The target is a RecA-dependent nuclease (recombination enhancement protein) from an uncultured Caudovirales phage.

Target sequence: MTKSEKEYYGKLARLGCILCRQNGIKNIEDSPTEIHHIRKFGGKRENAECIPLCAYHHRLGNSSIHLLGRKGFLRYWALSEYDLLEKVQELLNDHN

Starting nanobody, numbered sequentially along the chain: QVQLVEYGGGSVQAGGYLRLSCVASGSTSRINTMGWYRQAPGKERELVASIVGLDYTKYADSVKGRFTISRDNAKNTVYLQMNSLKPEDTAVYYCAAKRFFSNDFDYWGQGTQVTVSS

The predicted pose of the binder on its target:
Amino acid sequence: MTKSEKEYYGKLARLGCILCRQNGIKNIEDSPTEIHHIRKFGGKRENAECIPLCAYHHRLGNSSIHLLGRKGFLRYWALSEYDLLEKVQELLNDHN
Amino acid sequence: QVQLVEYGGGSVQAGGYLRLSCVASGSTSRINTMGWYRQAPGKERELVASIVGLDYTKYADSVKGRFTISRDNAKNTVYLQMNSLKPEDTAVYYCAAKRFFSNDFDYWGQGTQVTVSS
């Protein structure tokens, strides 16, 4: 992992979980922020297309992307992974 | 554009129940939050309930335990189950929706009258 990639993942982690943040709350149970890589159809993924999710929204919870899968997540949240990515990119480019 | 249409309003005796539904149509992508507001004559419009995706719900204190919000995202529909109705619940009920990035509800239905007789 390059220095540039480490810095990028650090920026994502400092945003916190994008779903918790949108709802005005801290990561569920102070869980760590994890980096979810978005996968294209057929299991491939874009290396730079990733979003920060707490452990509960990423893997452990009933509303998580890992449990629900792409279609289930969209049905559950009314948002796609790419809708979340777009907001993440907006927040990173805003620089405060 | 997004259009919201409410169904299920009407008159009922105190202690009864009603179920409201609201169907969204048009450009409904990214409508992450839906909810219900109500307004009685001479009063300000107040939040009754809201739901984020199928997950986070919020209720006015006056309706907690009696009303339940739910949603079917495949049908672009939000519901309000109203149990143990009281005359104080009499109002016009409005469906409302907002997009993921919005601070305020951007879309509103025309409203449906709910009347609860003692």

Every structure here is computed, and so is every verdict on whether an edit helps, hurts or leaves binding alone; nothing is measured.

The first mutant is Arg30→Tyr, in the binder's CDR1, where the arginine forms salt bridges with the target's Asp83 and Glu86. Following this edit, the binder is predicted to hold the target less tightly than its parent, the best design so far. The model cannot place the mutant reliably. A bulky, uncharged ring may be a poor match for this acidic patch, and the edit is dropped.

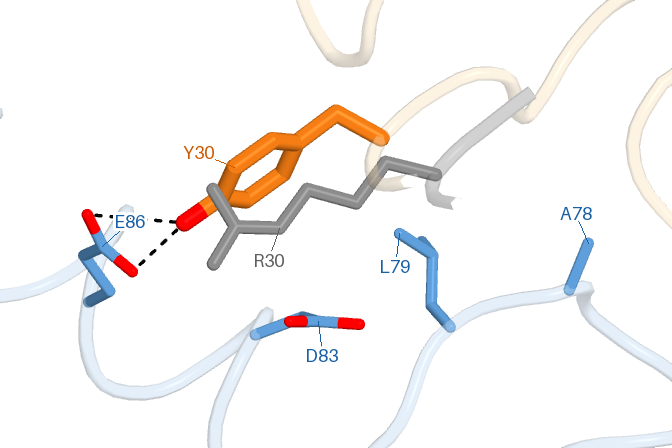
Arg30→Tyr near the target's Asp83 and Glu86, with the old side chain in gray, the new one in orange and target residues in blue. These views use one predicted model apiece and draw its polar contacts as dashes; the discussion ignores those that don't recur across predictions.

Val52→Asp changes a CDR2 residue that rests against the target's Asn23. The edit makes predicted binding much weaker, and no dependable pose emerges. Pressing a carboxylate into a spot that suited a small hydrophobic group probably costs too much in lost hydration.

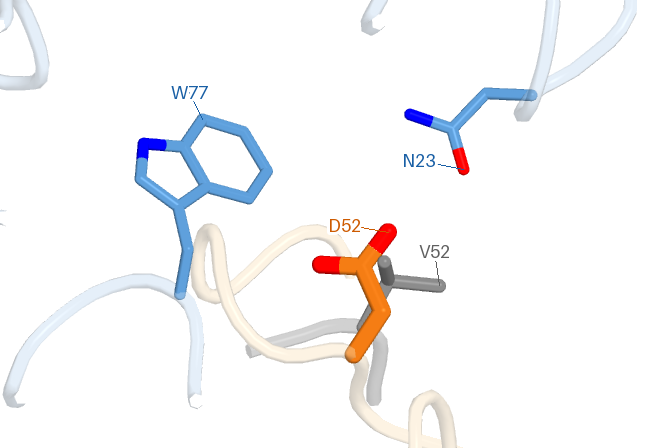
Val52→Asp laid onto the parent's pose, beside the target's Asn23 and Trp77.

Next door, Gly53→Val puts a side chain on a residue that only grazes the target's Tyr76 and Trp77. The way I read the prediction, this is a large loss for binding. With no trustworthy structure, I can only infer that valine lacks room or that the loop needs glycine's backbone freedom.

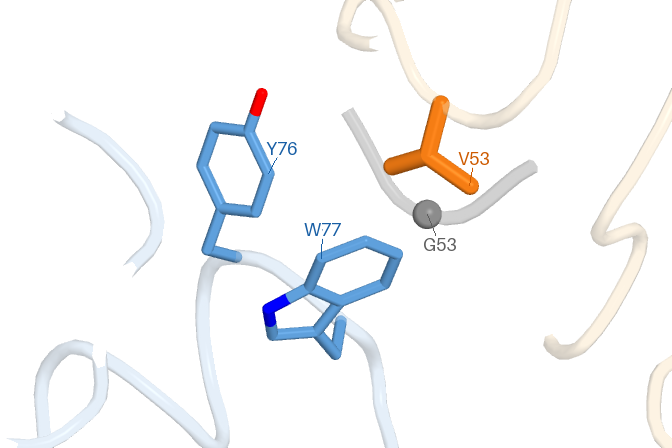
Gly53→Val with the target's Tyr76 and Trp77.

Arg30→Val/Leu54→Val/Tyr56→Leu alters the salt-bridging arginine and two CDR2 residues. Leu54 lies against the target's Tyr76 and makes a backbone-to-backbone hydrogen bond with it, while Tyr56 touches the target's Ile25 and Trp77 and hydrogen-bonds to His57. This mutant is expected to bind far worse. Its placement is uncertain and the blame cannot be divided, so the starting design remains the parent.

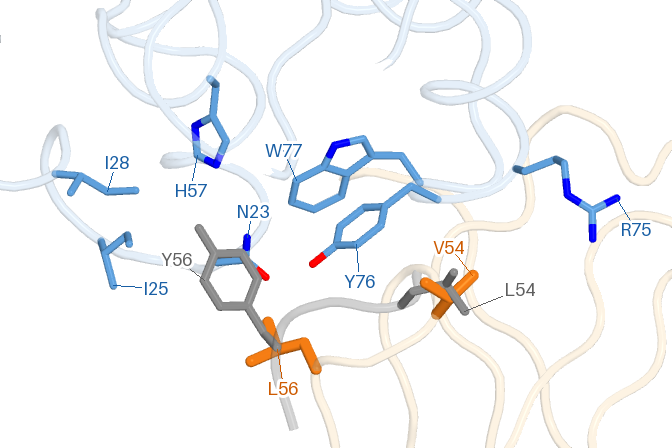
Leu54→Val and Tyr56→Leu with the target's Ile25, His57, Tyr76 and Trp77.

Phe100→Thr shrinks a CDR3 residue nestled among the target's Gln22, Leu79, Leu84 and Lys87. The computed outcome for engagement of the target is essentially no change. The binder shifts: Thr100 touches Leu79 and hydrogen-bonds to the backbone of the target's Ala78, and the binder's Phe101 moves against Gln22 and Leu79. The neighboring ring may be covering for the missing one. With nothing gained, the parent keeps Phe100.

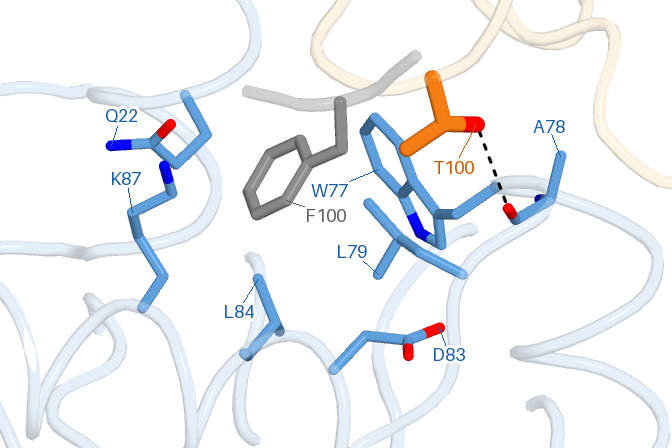
Phe100→Thr among the target's Gln22, Ala78, Leu79, Leu84 and Lys87.

Thr28→Ile/Asp55→Glu/Tyr56→Arg combines one CDR1 edit with two in CDR2. Thr28 has no consistent target contact, Asp55 touches and hydrogen-bonds to the target's Tyr76, and Tyr56 sits by Ile25, His57 and Trp77. After these edits, the predicted affinity is higher.

The binder's Ile28 still makes no consistent contact, and Arg56 only brushes the target's Asn23. Glu55 keeps hold of Tyr76 while reaching the target's Trp77 and hydrogen-bonding to Ser63. In CDR3, both phenylalanines pick up the target's Ile18, and Phe100 adds Leu19. Glutamate's extra reach may help, but no edit can claim the credit alone. All three go into the new parent.

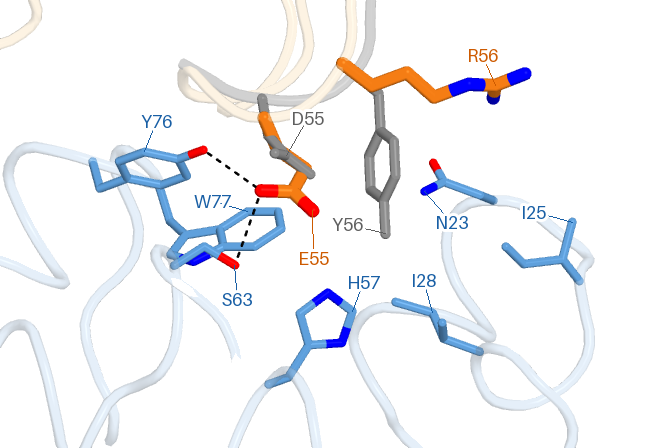
Asp55→Glu and Tyr56→Arg with the target's Asn23, His57, Ser63, Tyr76 and Trp77.

Phe101→Leu replaces a CDR3 ring that spans the target's Ile18, Arg21, Gln22, Lys87 and Leu91. With this edit, the binder should grip the target more tightly, according to the model. Leucine keeps Arg21, Gln22 and Lys87 but gives up Ile18 and Leu91, so the contacts alone don't explain the gain. Perhaps it settles more easily among those long polar side chains. Leu101 is carried forward.

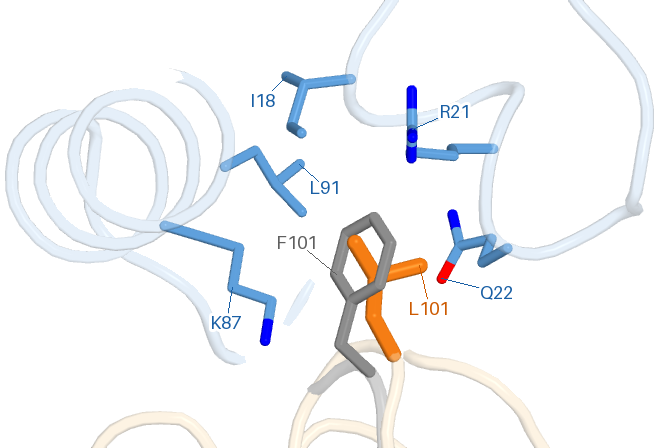
Phe101→Leu with the target's Ile18, Arg21, Gln22, Lys87 and Leu91.

Leu54→Val now comes by itself, at the binder residue that meets the target's Tyr76 through both packing and a backbone hydrogen bond. It makes computed binding much weaker, leaving no reliable pose. Valine is shorter and branches close to the backbone, so it may miss the tyrosine or distort the loop. Leucine stays.

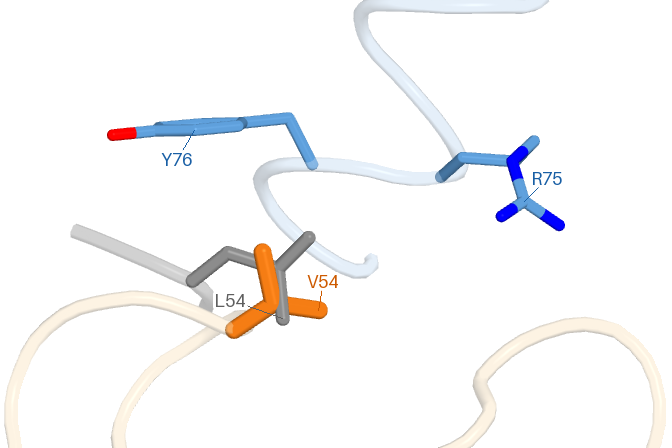
Leu54→Val beside the target's Arg75 and Tyr76.

Gly53→Ile returns to the CDR2 glycine that skims the target's Tyr76 and Trp77. As I see the modelling, this is a heavy loss for binding. The mutant finds no convincing position on the target, which, as with valine, suggests a tight space or a demanding backbone turn.

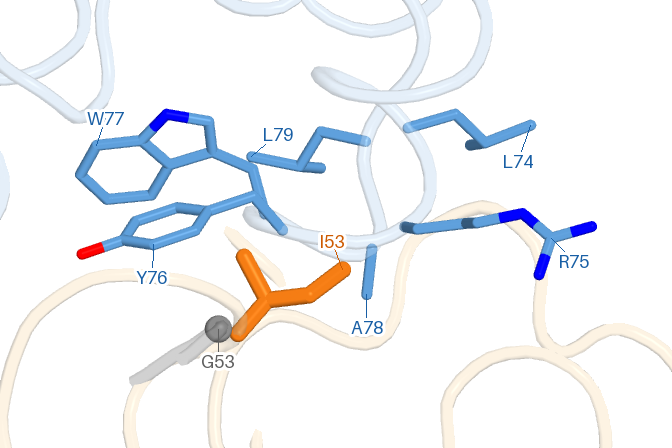
Gly53→Ile laid onto the parent's pose, along the target's stretch from Leu74 to Leu79.

Asn32→Ser/Leu54→Gly/Glu55→Asp shortens three binder residues. Asn32, in CDR1, hydrogen-bonds to the target's Gln22 and touches Leu79; Leu54 and Glu55 both hold Tyr76, and Glu55 also meets Trp77. The mutant probably binds far worse, going by the prediction. There is no firm pose to inspect. Lost reach around Tyr76 is a plausible cause, though the edits cannot be separated here, and none is kept.

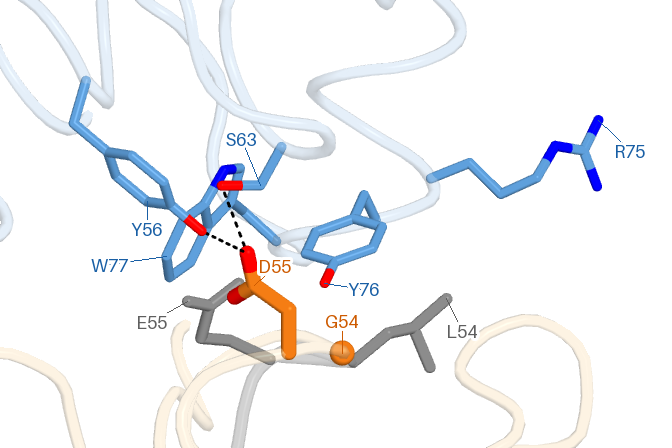
Leu54→Gly and Glu55→Asp near the target's Ser63, Arg75, Tyr76 and Trp77.

Arg30→Gly removes a side chain that, in the current parent, lies against the target's Asp83 and Glu86 and forms a salt bridge with the latter. The predicted outcome for engagement of the target is an improvement. Gly30 hydrogen-bonds to Asp83 through its backbone, and the binder's Asn32 gains contact with the target's Ala78. The salt bridge appears dispensable, then. Glycine may let CDR1 approach more closely, which would also fit tyrosine's poor showing here. This mutant becomes the parent.

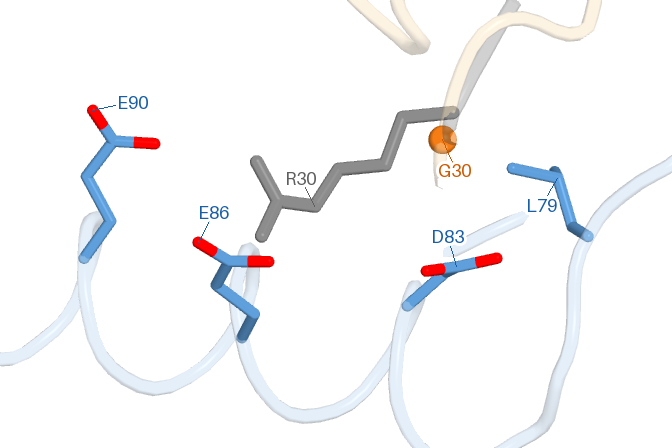
Arg30→Gly near the target's Leu79, Asp83 and Glu86.

Gly53→Trp puts the largest side chain where the binder lightly touches the target's Tyr76, Trp77 and Ala78. After this edit, modelled affinity is much lower, and the complex is too uncertain to interpret. Valine, isoleucine and tryptophan all fare alike, so this glycine's light contact probably hides a strict requirement for space or backbone shape.

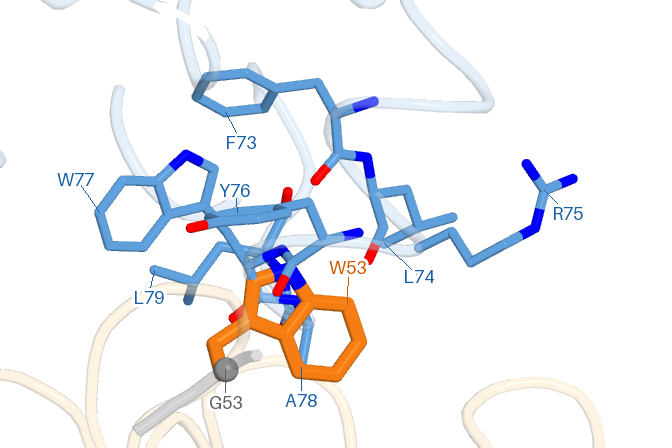
Gly53→Trp laid onto the parent's pose, along the target's stretch from Phe73 to Leu79.

Glu55→Tyr/Phe100→Trp/Leu101→Thr touches both CDR2 and CDR3. Glu55 hydrogen-bonds to the target's Tyr76 and lies against Trp77; Phe100 fills a site lined by Ile18, Leu19, Gln22, Leu79, Leu84 and Lys87; and Leu101 meets Arg21, Gln22 and Lys87. Following these edits, the binder is expected to hold the target far less tightly.

Tyr55 stays against both target rings but loses the hydrogen bond. Trp100, despite its size, no longer reaches Ile18 or Leu19, and Thr101 keeps only Lys87. The binder's Asn32 and Arg56 also lose hydrogen bonds to the target's Gln22 and Asn23. The damage looks widespread, with no single edit clearly responsible, and the parent stands.

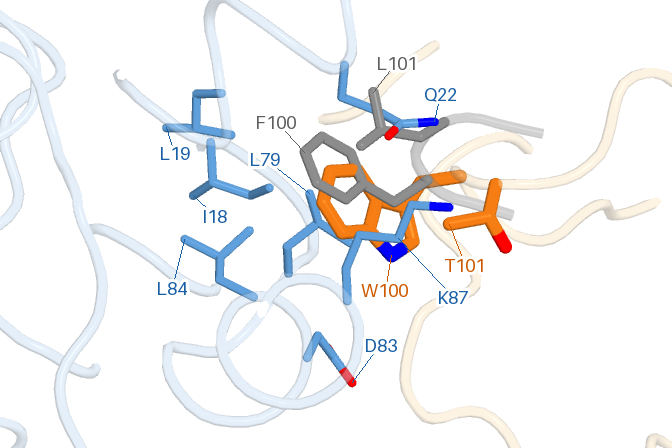
Phe100→Trp and Leu101→Thr with the target's Ile18, Leu19, Gln22, Leu79, Leu84 and Lys87.

Arg56→Phe replaces a CDR2 residue that, in this parent, hydrogen-bonds to the target's Asn23. The edit makes predicted binding weaker. The ring settles against Asn23 and Trp77, and the binder's Glu55 gains hydrogen bonds to the target's His57 and Ser63. Over in CDR1, however, Ser29 and Gly30 lose theirs to Asp83. The ring may nudge the whole binder, costing more at one edge than it earns at the other.

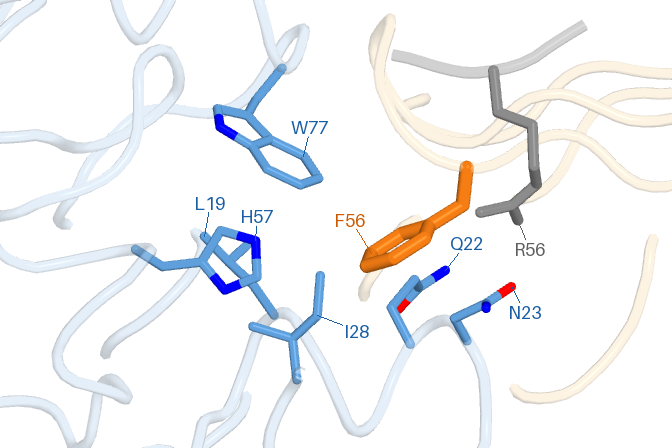
Arg56→Phe with the target's Asn23, His57 and Trp77.

Leu54→Gly, on its own this time, strips away the side chain that leans on the target's Tyr76. My reading of the prediction is a large loss for binding. The backbone hydrogen bond survives, but the packing goes, as does the bond from the binder's Glu55 to Tyr76. Together with the valine result, this suggests that leucine's side chain helps seat the loop, and the backbone bond alone is not enough.

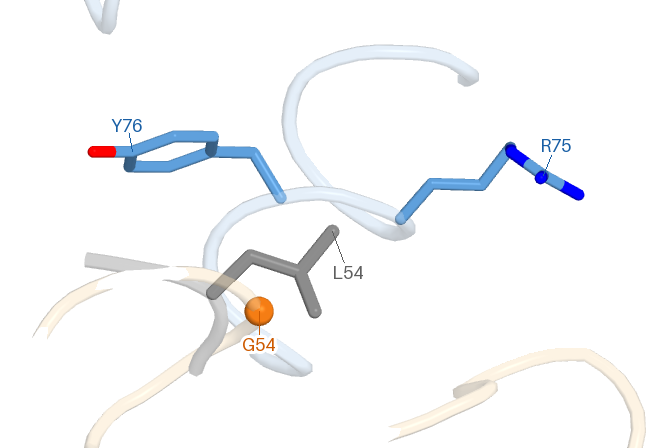
Leu54→Gly beside the target's Arg75 and Tyr76.

Arg56→Tyr restores the starting residue in place of the arginine bonded to the target's Asn23. This mutant probably binds worse, the model suggests. Tyrosine regains the target's Ile25 and Trp77, but the binder's Ser29 and Gly30 again let go of Asp83, and Asn32 loses its hydrogen bond to Gln22. Both rings tried here seem to loosen CDR1's hold, so arginine stays.

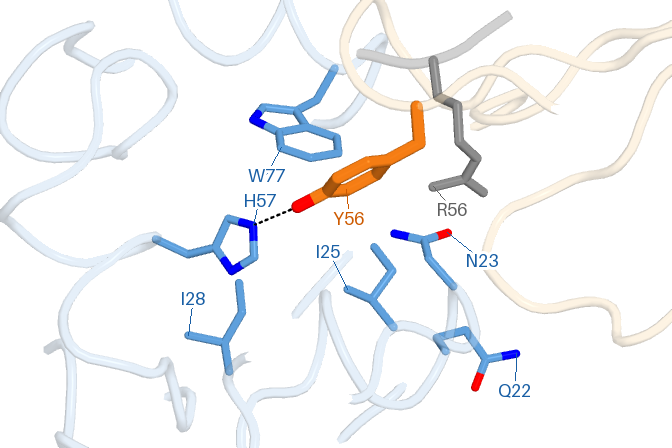
Arg56→Tyr with the target's Gln22, Asn23, Ile25 and Trp77.

Leu101→Phe brings back the CDR3 ring where leucine touches the target's Arg21, Gln22 and Lys87. The computed outcome for engagement of the target is a loss. Phenylalanine recovers Ile18 and Leu91, so the contacts again offer no explanation, but leucine has now come out ahead in two different parents. The edit is dropped.

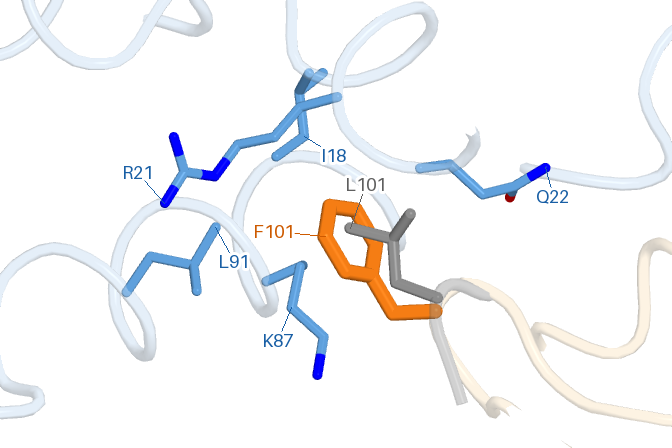
Leu101→Phe with the target's Ile18, Arg21, Gln22, Lys87 and Leu91.

The best design overall is the parent that emerged from Arg30→Gly, carrying Thr28→Ile/Arg30→Gly/Asp55→Glu/Tyr56→Arg/Phe101→Leu. It is predicted to bind far better than the start, though confidence in its modelled interface is only moderate.

Final sequence: QVQLVEYGGGSVQAGGYLRLSCVASGSISGINTMGWYRQAPGKERELVASIVGLERTKYADSVKGRFTISRDNAKNTVYLQMNSLKPEDTAVYYCAAKRFLSNDFDYWGQGTQVTVSS

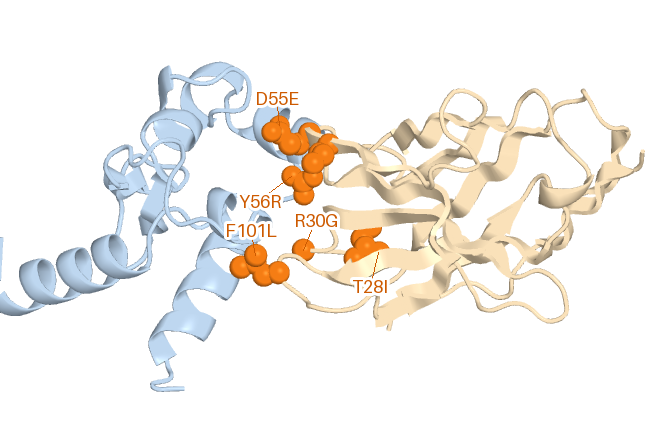
The whole final complex, with the target in pale blue, the binder in pale orange and the side chains that differ from the start as orange spheres.

The predictions favor a binder whose CDR2 fits closely against the target's Tyr76 and Trp77. That means glycine at binder position 53 and leucine at 54, which supplies both packing and a backbone hydrogen bond. Glutamate at 55 adds a hydrogen bond to Tyr76, though its benefit is never isolated. At 56, arginine reaching the target's Asn23 is preferred to an aromatic ring.

In CDR1, they favor glycine at 30, where its backbone and Ser29 can hydrogen-bond to the target's Asp83. The binder's Asn32 engages the target's Gln22, and framework Asn73 bonds to the backbone of Arg75, though neither is tested alone. In CDR3, Phe100 fills the largely hydrophobic site around the target's Ile18, Leu19, Leu79 and Leu84, although threonine does about as well in the starting design by way of a shifted pose. Position 101 does best with a medium-sized aliphatic side chain, leucine, against the target's Arg21, Gln22 and Lys87.

The things to avoid, on these predictions, are aspartate at binder position 52, added bulk at 53, a shorter side chain at 54, and the aromatic rings tried at 30, 56 and 101, even when a ring touches more of the target.